Researcher: The target is a bacterial protein annotated as containing a class II aminoacyl-tRNA synthetase domain.

Target sequence: MYLKRLIIGGIDRVYELSKDFRNEGMDRNHNPEFTMLEWYEAYSDYNDQMNRVEDIIRFAANSIDKMKFDWGDVSIDLSKKFDRKPYLDLLKDATGEDLLEADIKKLRSVCKENSIEISNKENYGQLLDELMRRLVEPNLTQPVFIIDHPREISPLAKSHRSGEVKLVERFELFIGGAEFANSFSELNDPLDQRDRLENQAKLREKGDDEAQPIDDSFIEAMECGMPPTGGVGLGVDRLVMLLTNNRSIRDVLLFPAMRNI

Starting nanobody, numbered sequentially: EVQLAESGGGLVEPGGSLRLSCAASGRTNHNMIMGWGRQAPGKQRELVATIFFNGAKDYVDSVKGRFTISRDNAKNTVYLQMNSLKPEDTAVYYCNALDFESAFEVEQSWGQGTQVTVSS

The predicted pose of the binder on its target:
């Protein structure tokens, strides 16, 4: 990660506003350009970054008088403190199951009990993602941070300060049933990072295209000393769509993709 | 991955009507944005109508008041009602879906297209 290298090099706060080009392996369709704001701040954690994301969104919303607005059939209110809800608590509310100690067989059983079709080729993380995507995310209307994700789906995030080895310091922001931000307390232990990336390489060999590749040069940079760091990715186009009630989608997302066909 | 299947194209006289259908299958999401693009011979594909997961709709100016997009969420199907058709509406019409899998990842899918021909 280029921005994290700048943190390691002693620059305390860095950001980039960029178009993210996701040309994935076997996908024959052209994926549209998508604008992302990414930043890193040394000597911060994901709690600091939840506050910063909240402040940025409120600043943008207030500047166009959209602190409260209708979004289809519902009203969204950005003026209240955004809720923070643990990942597994949300799944427990939706499924009735405490999944912290669940193995993959348990996850398959819970998927079947909730009418989620599975092929038995899914790995642990993919099953968790399906449960969240199908049972939880559609109901997340008001702003909410999903926090404290499972380690298996969060290879770049620092282990949770509580000592619970199965959880990491991560959040995702949801508004109106859609994700707007993803953030970590950045993992800065090079031995742990290598172990996580080696496990991701095994998942990639088994066909998990979302699994992280090994980056030996980044791990070597971390060995020089990475400070505690919070990192955030915020979807700018999606934020603009939210605040303008979807009116900008043609101008931002679809025109670039369509000009090449 | 989402698969899109269009139907309802055909030949129609100026002033006539057609209704296009697009069925989505595969790994669909509640937050998909769906719509219709069209490509006339020798021209670039243009987006003509979009329906958002919250029910909001957007149209290109040249079709406002004539075309209506709608969605049946239970069937994962989107419709384009095309009224008062003009010869300049002649094109291959493509169904489109945008799947927002994360805050900054979007996957766009297009169908195979259905021909609409408006001629006297």
């Amino acid at each position: 990660m280029y921005l994290k290298r700048l943190i390691i090099g002693g620059i305390d706060r860095v950001y980039e506003l960029s178009k993210d080009f996701r040309n994935e392996g076997m996908d024959r369709n052209h994926n549209p350009e998508f604008t992302m704001l990414e930043w890193y701040e040394a000597y911060s954690d994901y709690n600091d970054q939840m506050n910063r994301v909240e402040d940025i969104i409120r600043f943008a919303a207030n500047s166009i008088d959209k602190m409260k607005f209708d979004w289809g059939d519902v009203s969204i209110d950005l003026s209240k403190k955004f809720d923070r809800k643990p990942y597994l608590d949300l799944l427990k509310d939706a499924t009735g199951e405490d999944l912290l100690e669940a193995d993959i067989k348990k996850l398959r059983s819970v998927c079947k009990e909730n009418s989620i079709e599975i092929s038995n080729k899914e790995n642990y993380g993919q099953l968790l993602d399906e449960l969240m995507r199908r049972l939880v995310e559609p109901n997340l209307t008001q702003p909410v941070f999903i926090i404290d994700h499972p380690r298996e789906i969060s290879p770049l995030a620092k282990s949770h300060r509580s000592g619970e080895v199965k959880l990491v310091e991560r959040f995702e922001l949801f508004i109106g049933g859609a994700e707007f931000a993803n953030s970590f307390s950045e993992l800065n232990d090079p031995l742990d990072q290598r172990d996580r990336l080696e496990n991701q390489a095994k998942l990639r060999e088994k066909g998990d295209d979302e699994a992280q590749p090994i980056d030996d040069s980044f791990i070597e940079a971390m060995e020089c000393g990475m400070p505690p760091t919070g990192g955030v990715g915020l979807g700018v186009d999606r934020l603009v769509m939210l605040l303008t009630n979807n009116r900008s989608i043609r101008d931002v997302l679809l025109f670039p993709a369509m000009r090449n066909i | 991955e989402v698969q899109l299947a269009e139907s309802g194209g055909g030949l129609v006289e100026p002033g006539g009507s057609l209704r296009l259908s697009c069925a989505a299958s595969g790994r669909t999401n509640h937050n998909m944005i769906m719509g219709w693009g069209r490509q006339a011979p020798g021209k670039q594909r243009e987006l003509v109508a979009t329906i958002f997961f919250n029910g909001a709709k957007d149209y290109v100016d040249s079709v406002k008041g004539r075309f209506t997009i709608s969605r049946d969420n239970a069937k994962n199907t989107v419709y384009l009602q095309m009224n008062s058709l003009k010869p300049e509406d002649t094109a291959v019409y493509y169904c489109n879906a945008l799947d927002f899998e994360s805050a900054f990842e979007v996957e766009q899918s297009w169908g195979q297209g259905t021909q609409v021909t408006v001629s006297s």

Modeller: Every structure here is computed rather than measured, as is every gain, loss or lack of change in binding.

Researcher: What does F100R, in the binder's CDR3, do?

Modeller: The mutant is predicted to bind far worse. The binder's F100 rests against the target's F34, R238 and M241, whereas with arginine no reliable bound arrangement emerges. A positive charge beside R238, in otherwise hydrophobic surroundings, is the likely problem.

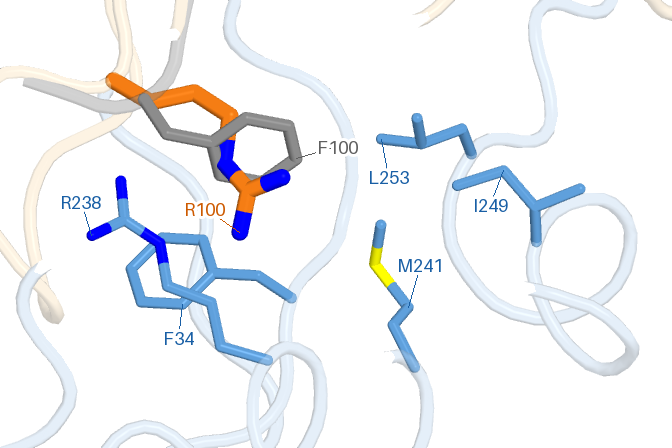
F100R near the target's F34, R238 and M241, with the old side chain in gray, the new one in orange and target residues in blue. Each close-up shows one of several predicted models, with close polar atoms joined by dashes; only those that persist from model to model count as bonds in the text.

Researcher: And A103K, further along that loop?

Modeller: Binding is predicted to be much worse. The binder's A103 lies against the target's strand residues E179 and F180, and the lysine mutant has no dependable placement. Lysine could in principle pair with E179, but I suspect it is too long for a spot that suits a methyl group.

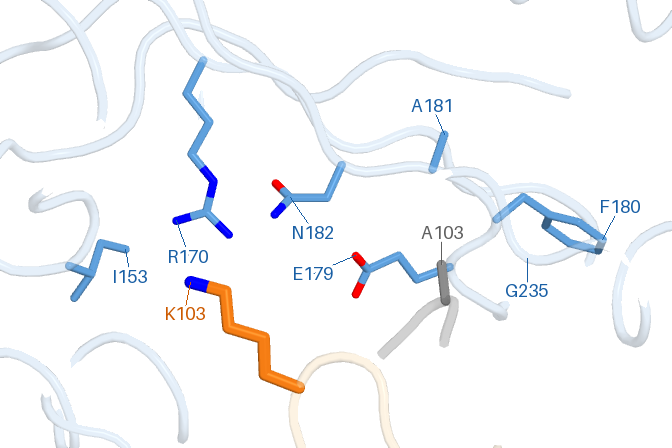
A103K laid onto the earlier design's pose, with the target's E179, F180 and A181.

Researcher: What about its neighbour, with S102G?

Modeller: This one is predicted to bind better and becomes the current lead. Serine only grazes the target's E179 and R238, while glycine hydrogen bonds to R238 through its backbone. The backbone of the binder's E105 also reaches R238, although its F104 loses contact with the target's N182. Dropping the side chain may let the loop bend or approach more closely.

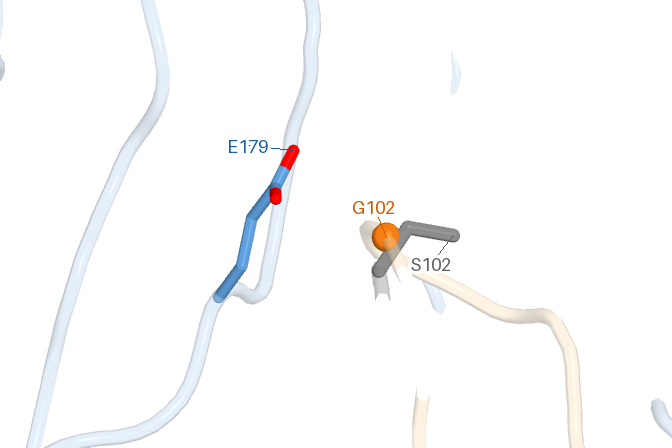
S102G beside the target's E179.

Researcher: How does N31D in CDR1 fare?

Modeller: It is predicted to bind better, so the current lead now carries S102G and N31D. Asparagine merely brushes the target's G177 and A178. Aspartate, similar in size but negative, forms a salt bridge with the target's R238. That pairing plausibly outweighs the loss of the hydrogen bond between the binder's E105 and the same arginine.

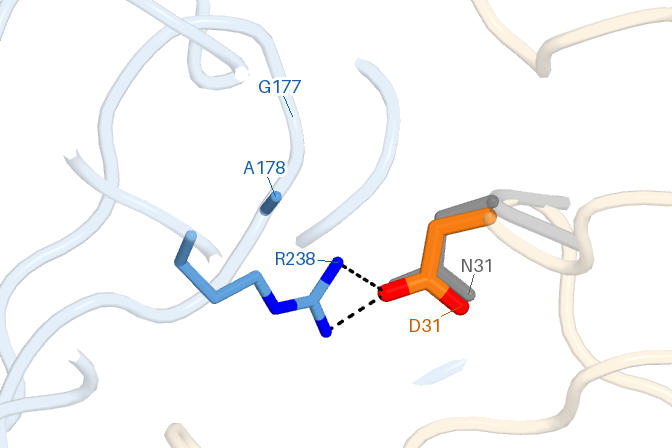
N31D with the target's G177, A178 and R238.

Researcher: Back in CDR3, what happens with F104I?

Modeller: Predicted binding is about the same, and the current lead keeps F104. Both side chains contact the target's F34, M36 and G233, with isoleucine touching L234 in place of G235. The binder's L98 also loses the target's L253. This patch seems to accept a branched hydrophobic side chain as readily as a ring.

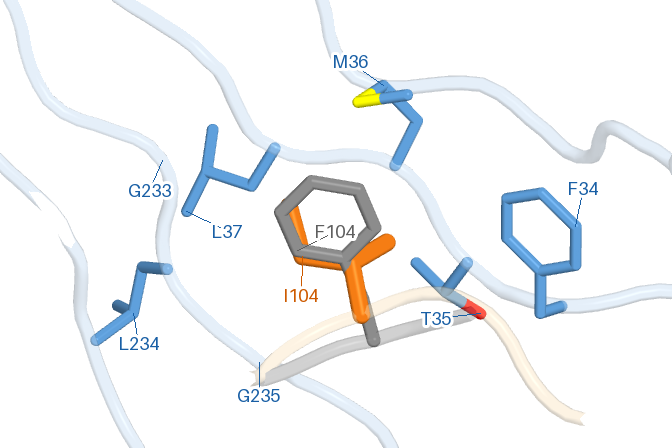
F104I among the target's F34, M36, G233, L234 and G235.

Researcher: Suppose N96V, F104H and V106H go into CDR3 together.

Modeller: That combination is predicted to bind far worse. In the current lead, N96 has no consistent target contact, F104 sits on the patch around the target's F34 and M36, and V106 meets the target's P32, F34 and L253. The mutant cannot be placed with confidence. Polar histidines may suit those hydrophobic surfaces poorly, but their effects cannot be separated from each other or from N96V.

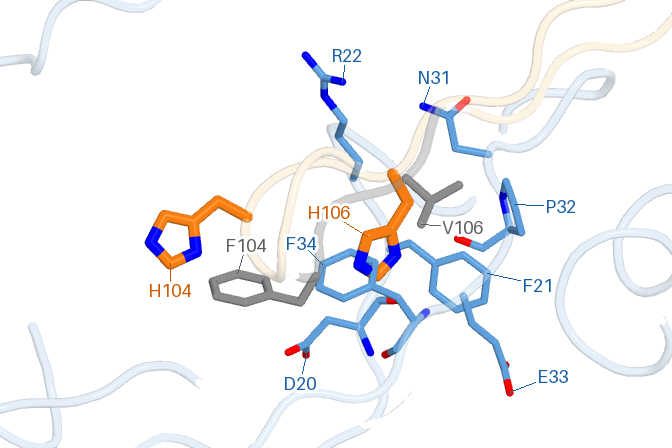
F104H and V106H laid onto the earlier design's pose, with the target's R22, P32 and F34.

Researcher: What about F52L in CDR2, with G102L and A103G?

Modeller: Much worse binding is predicted, with no trustworthy complex to inspect. Before these mutations, the binder's F52 contacts the target's N246 and I249, G102 bonds to R238, and A103 lies along E179, F180 and A181. Leucine might crowd the loop at 102, and glycine at 103 gives up the methyl group, but any of the mutations could be responsible.

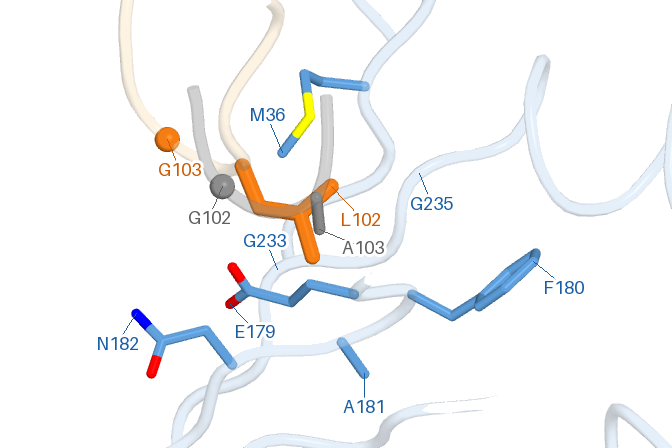
G102L and A103G near the target's E179, F180 and A181.

Researcher: And V106W alone?

Modeller: The prediction is that it binds worse. Tryptophan keeps valine's contact with the target's F34, trades P32 and L253 for N31 and D237, and hydrogen bonds to D237. The binder's E107 gains contact with the target's H30, but its Q108 leaves P32 and its R27 loses a salt bridge to the target's E130. The large ring may shift the binder enough to cost more than the new bond provides.

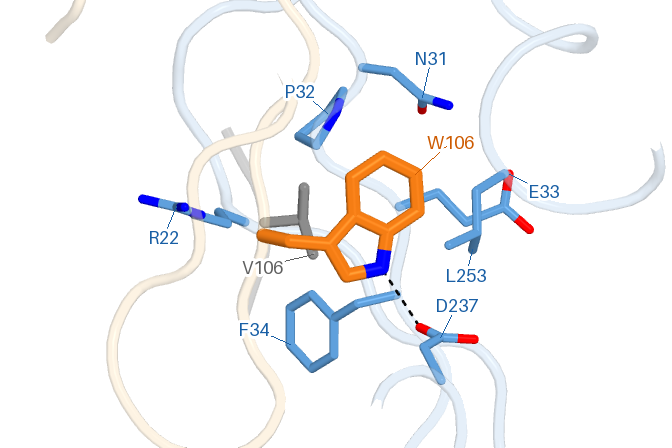
V106W with the target's N31, P32, F34, D237 and L253.

Researcher: How do A56R in CDR2, F100Y and F104I do together?

Modeller: They are predicted to bind better, and all three join the current lead. The binder's A56 hardly reaches the target's N246, whereas arginine lies against N245 and N246 and hydrogen bonds to the backbone of N245 and R247. Its long side chain is well suited to reaching a loop's carbonyl oxygens. Y100 stays on the target's R238 but lets go of M241, and I104 sits as it did alone.

Elsewhere, the binder's D58 gains a hydrogen bond to the target's S248, and L98 gains contact with F255. The binder's F52 leaves the target's N246, and N54 loses its bonds to N245 and N246. Since F104I alone was neutral, the gain probably involves A56R or F100Y, though neither is isolated.

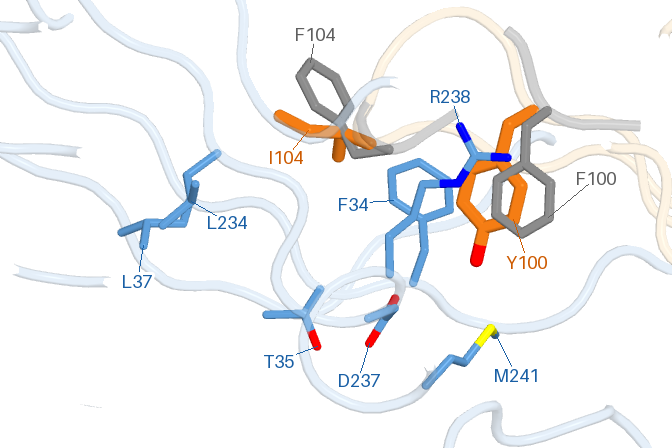
F104I and F100Y with the target's F34, L234, R238 and M241.

Researcher: What comes of D31W, R56H and Y100L?

Modeller: This mutant is predicted to bind far worse, and its position on the target is uncertain. It replaces the binder's aspartate that pairs with the target's R238, the arginine that reaches the backbone of N245 and R247, and the ring resting on R238. Tryptophan cannot make that salt bridge, histidine is shorter than arginine and leucine has no ring, but their shares of the loss are unknown.

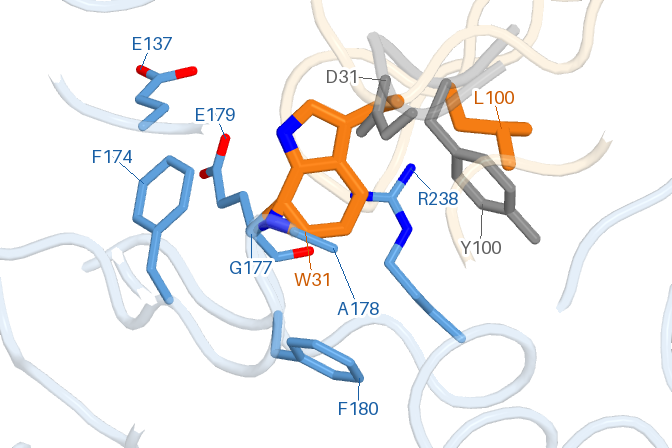
D31W and Y100L near the target's G177, A178 and R238.

Researcher: What if G102S restores the original serine?

Modeller: Predicted binding becomes much worse. The backbone bond from position 102 to the target's R238 disappears, and serine just skims E179. The binder's L98 loses the target's F255, E105 loses F34, and E107 loses a salt bridge to R22. Together with S102G, this suggests that even a small side chain here disturbs how CDR3 settles.

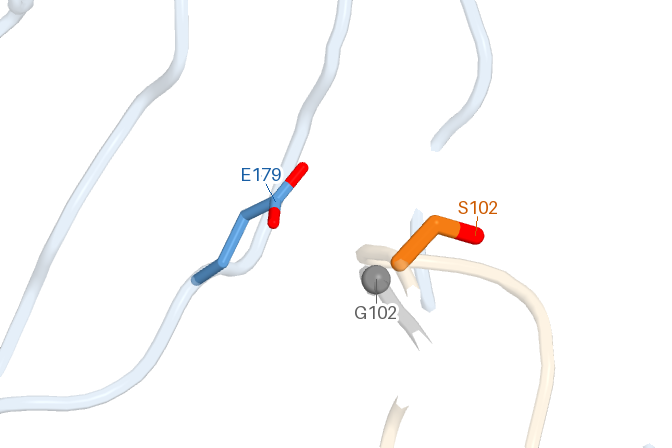
G102S beside the target's E179.

Researcher: And F52I and N54I in CDR2, combined with I104N?

Modeller: Together they are predicted to bind worse. The binder's residue 52 moves from the target's M241 and I249 to W71. Residue 54 keeps W71, drops G72 and gains a backbone-to-backbone hydrogen bond with D73. At 104, asparagine retains only F34, losing M36, G233 and L234.

The binder's R56 picks up the target's W71 and V106 picks up P32, but F53 loses W71 and R27 loses E130 and R133. Weaker hydrophobic packing at 52 and 104 is a reasonable explanation, though no single mutation can be blamed.

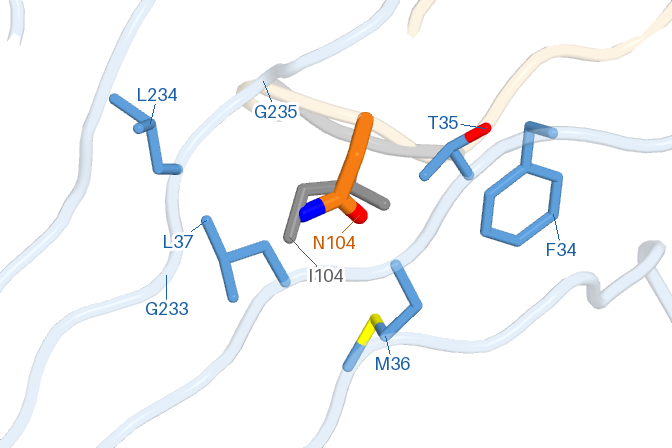
I104N with the target's F34, M36, G233 and L234.

Researcher: What does T28G do in CDR1?

Modeller: It is predicted to bind far worse. The binder's T28 hydrogen bonds through its backbone to the target's helix residue R133, while glycine makes no lasting contact. The binder's R27 also comes off R133 and its framework W110 comes off M258, although Q108 gains the target's P32. Glycine has the same backbone atoms, so threonine probably helps hold the loop in shape.

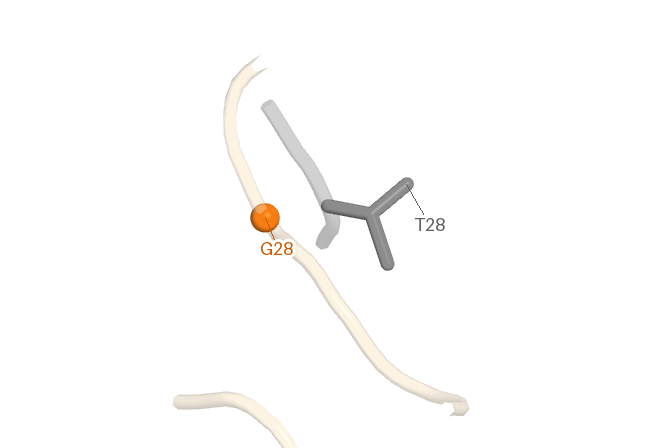
T28G, with no target residue close enough to be drawn.

Researcher: And D58K in CDR2?

Modeller: Far worse binding is predicted, and no convincing complex emerges. The binder's D58 touches and hydrogen bonds to the target's S248, and in the starting design it pairs with R250. Lysine probably disrupts that bond while bringing a positive charge near the arginine.

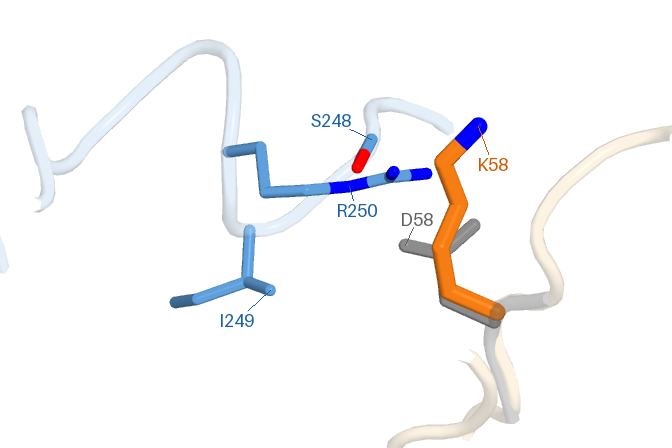
D58K laid onto the earlier design's pose, with the target's S248, I249 and R250.

Researcher: Which design is best overall?

Modeller: The one carrying N31D, A56R, F100Y, S102G and F104I. It is predicted to bind far better than the starting nanobody, with moderate confidence in the modelled interface.

Its sequence: EVQLAESGGGLVEPGGSLRLSCAASGRTNHDMIMGWGRQAPGKQRELVATIFFNGRKDYVDSVKGRFTISRDNAKNTVYLQMNSLKPEDTAVYYCNALDYEGAIEVEQSWGQGTQVTVSS

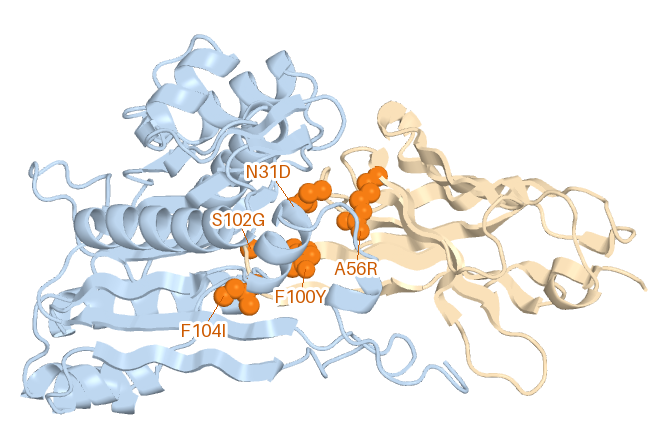
The final complex, with the target pale blue, the binder pale orange and side chains that differ from the start shown as orange spheres.

Researcher: So what does this target want from a binder?

Modeller: The predictions favor surrounding the target's R238 with an aspartate at binder position 31, an aromatic ring at 100 and a glycine at 102 whose backbone can bond to it. They favor a small alanine at 103 against the target's E179 to A181, phenylalanine or isoleucine at 104 on F34 and M36, and a compact valine at 106.

In the binder's other loops, they favor threonine at 28 by the target's R133 and aspartate at 58 by S248. Arginine at 56, reaching the target's loop backbone, and phenylalanine at 52, on M241 and I249, also look useful, though the evidence comes only from combined mutations.

They argue against positive charges at binder positions 58, 100 and 103, serine at 102, tryptophan at 106, glycine at 28 and, more tentatively, polar side chains at 104.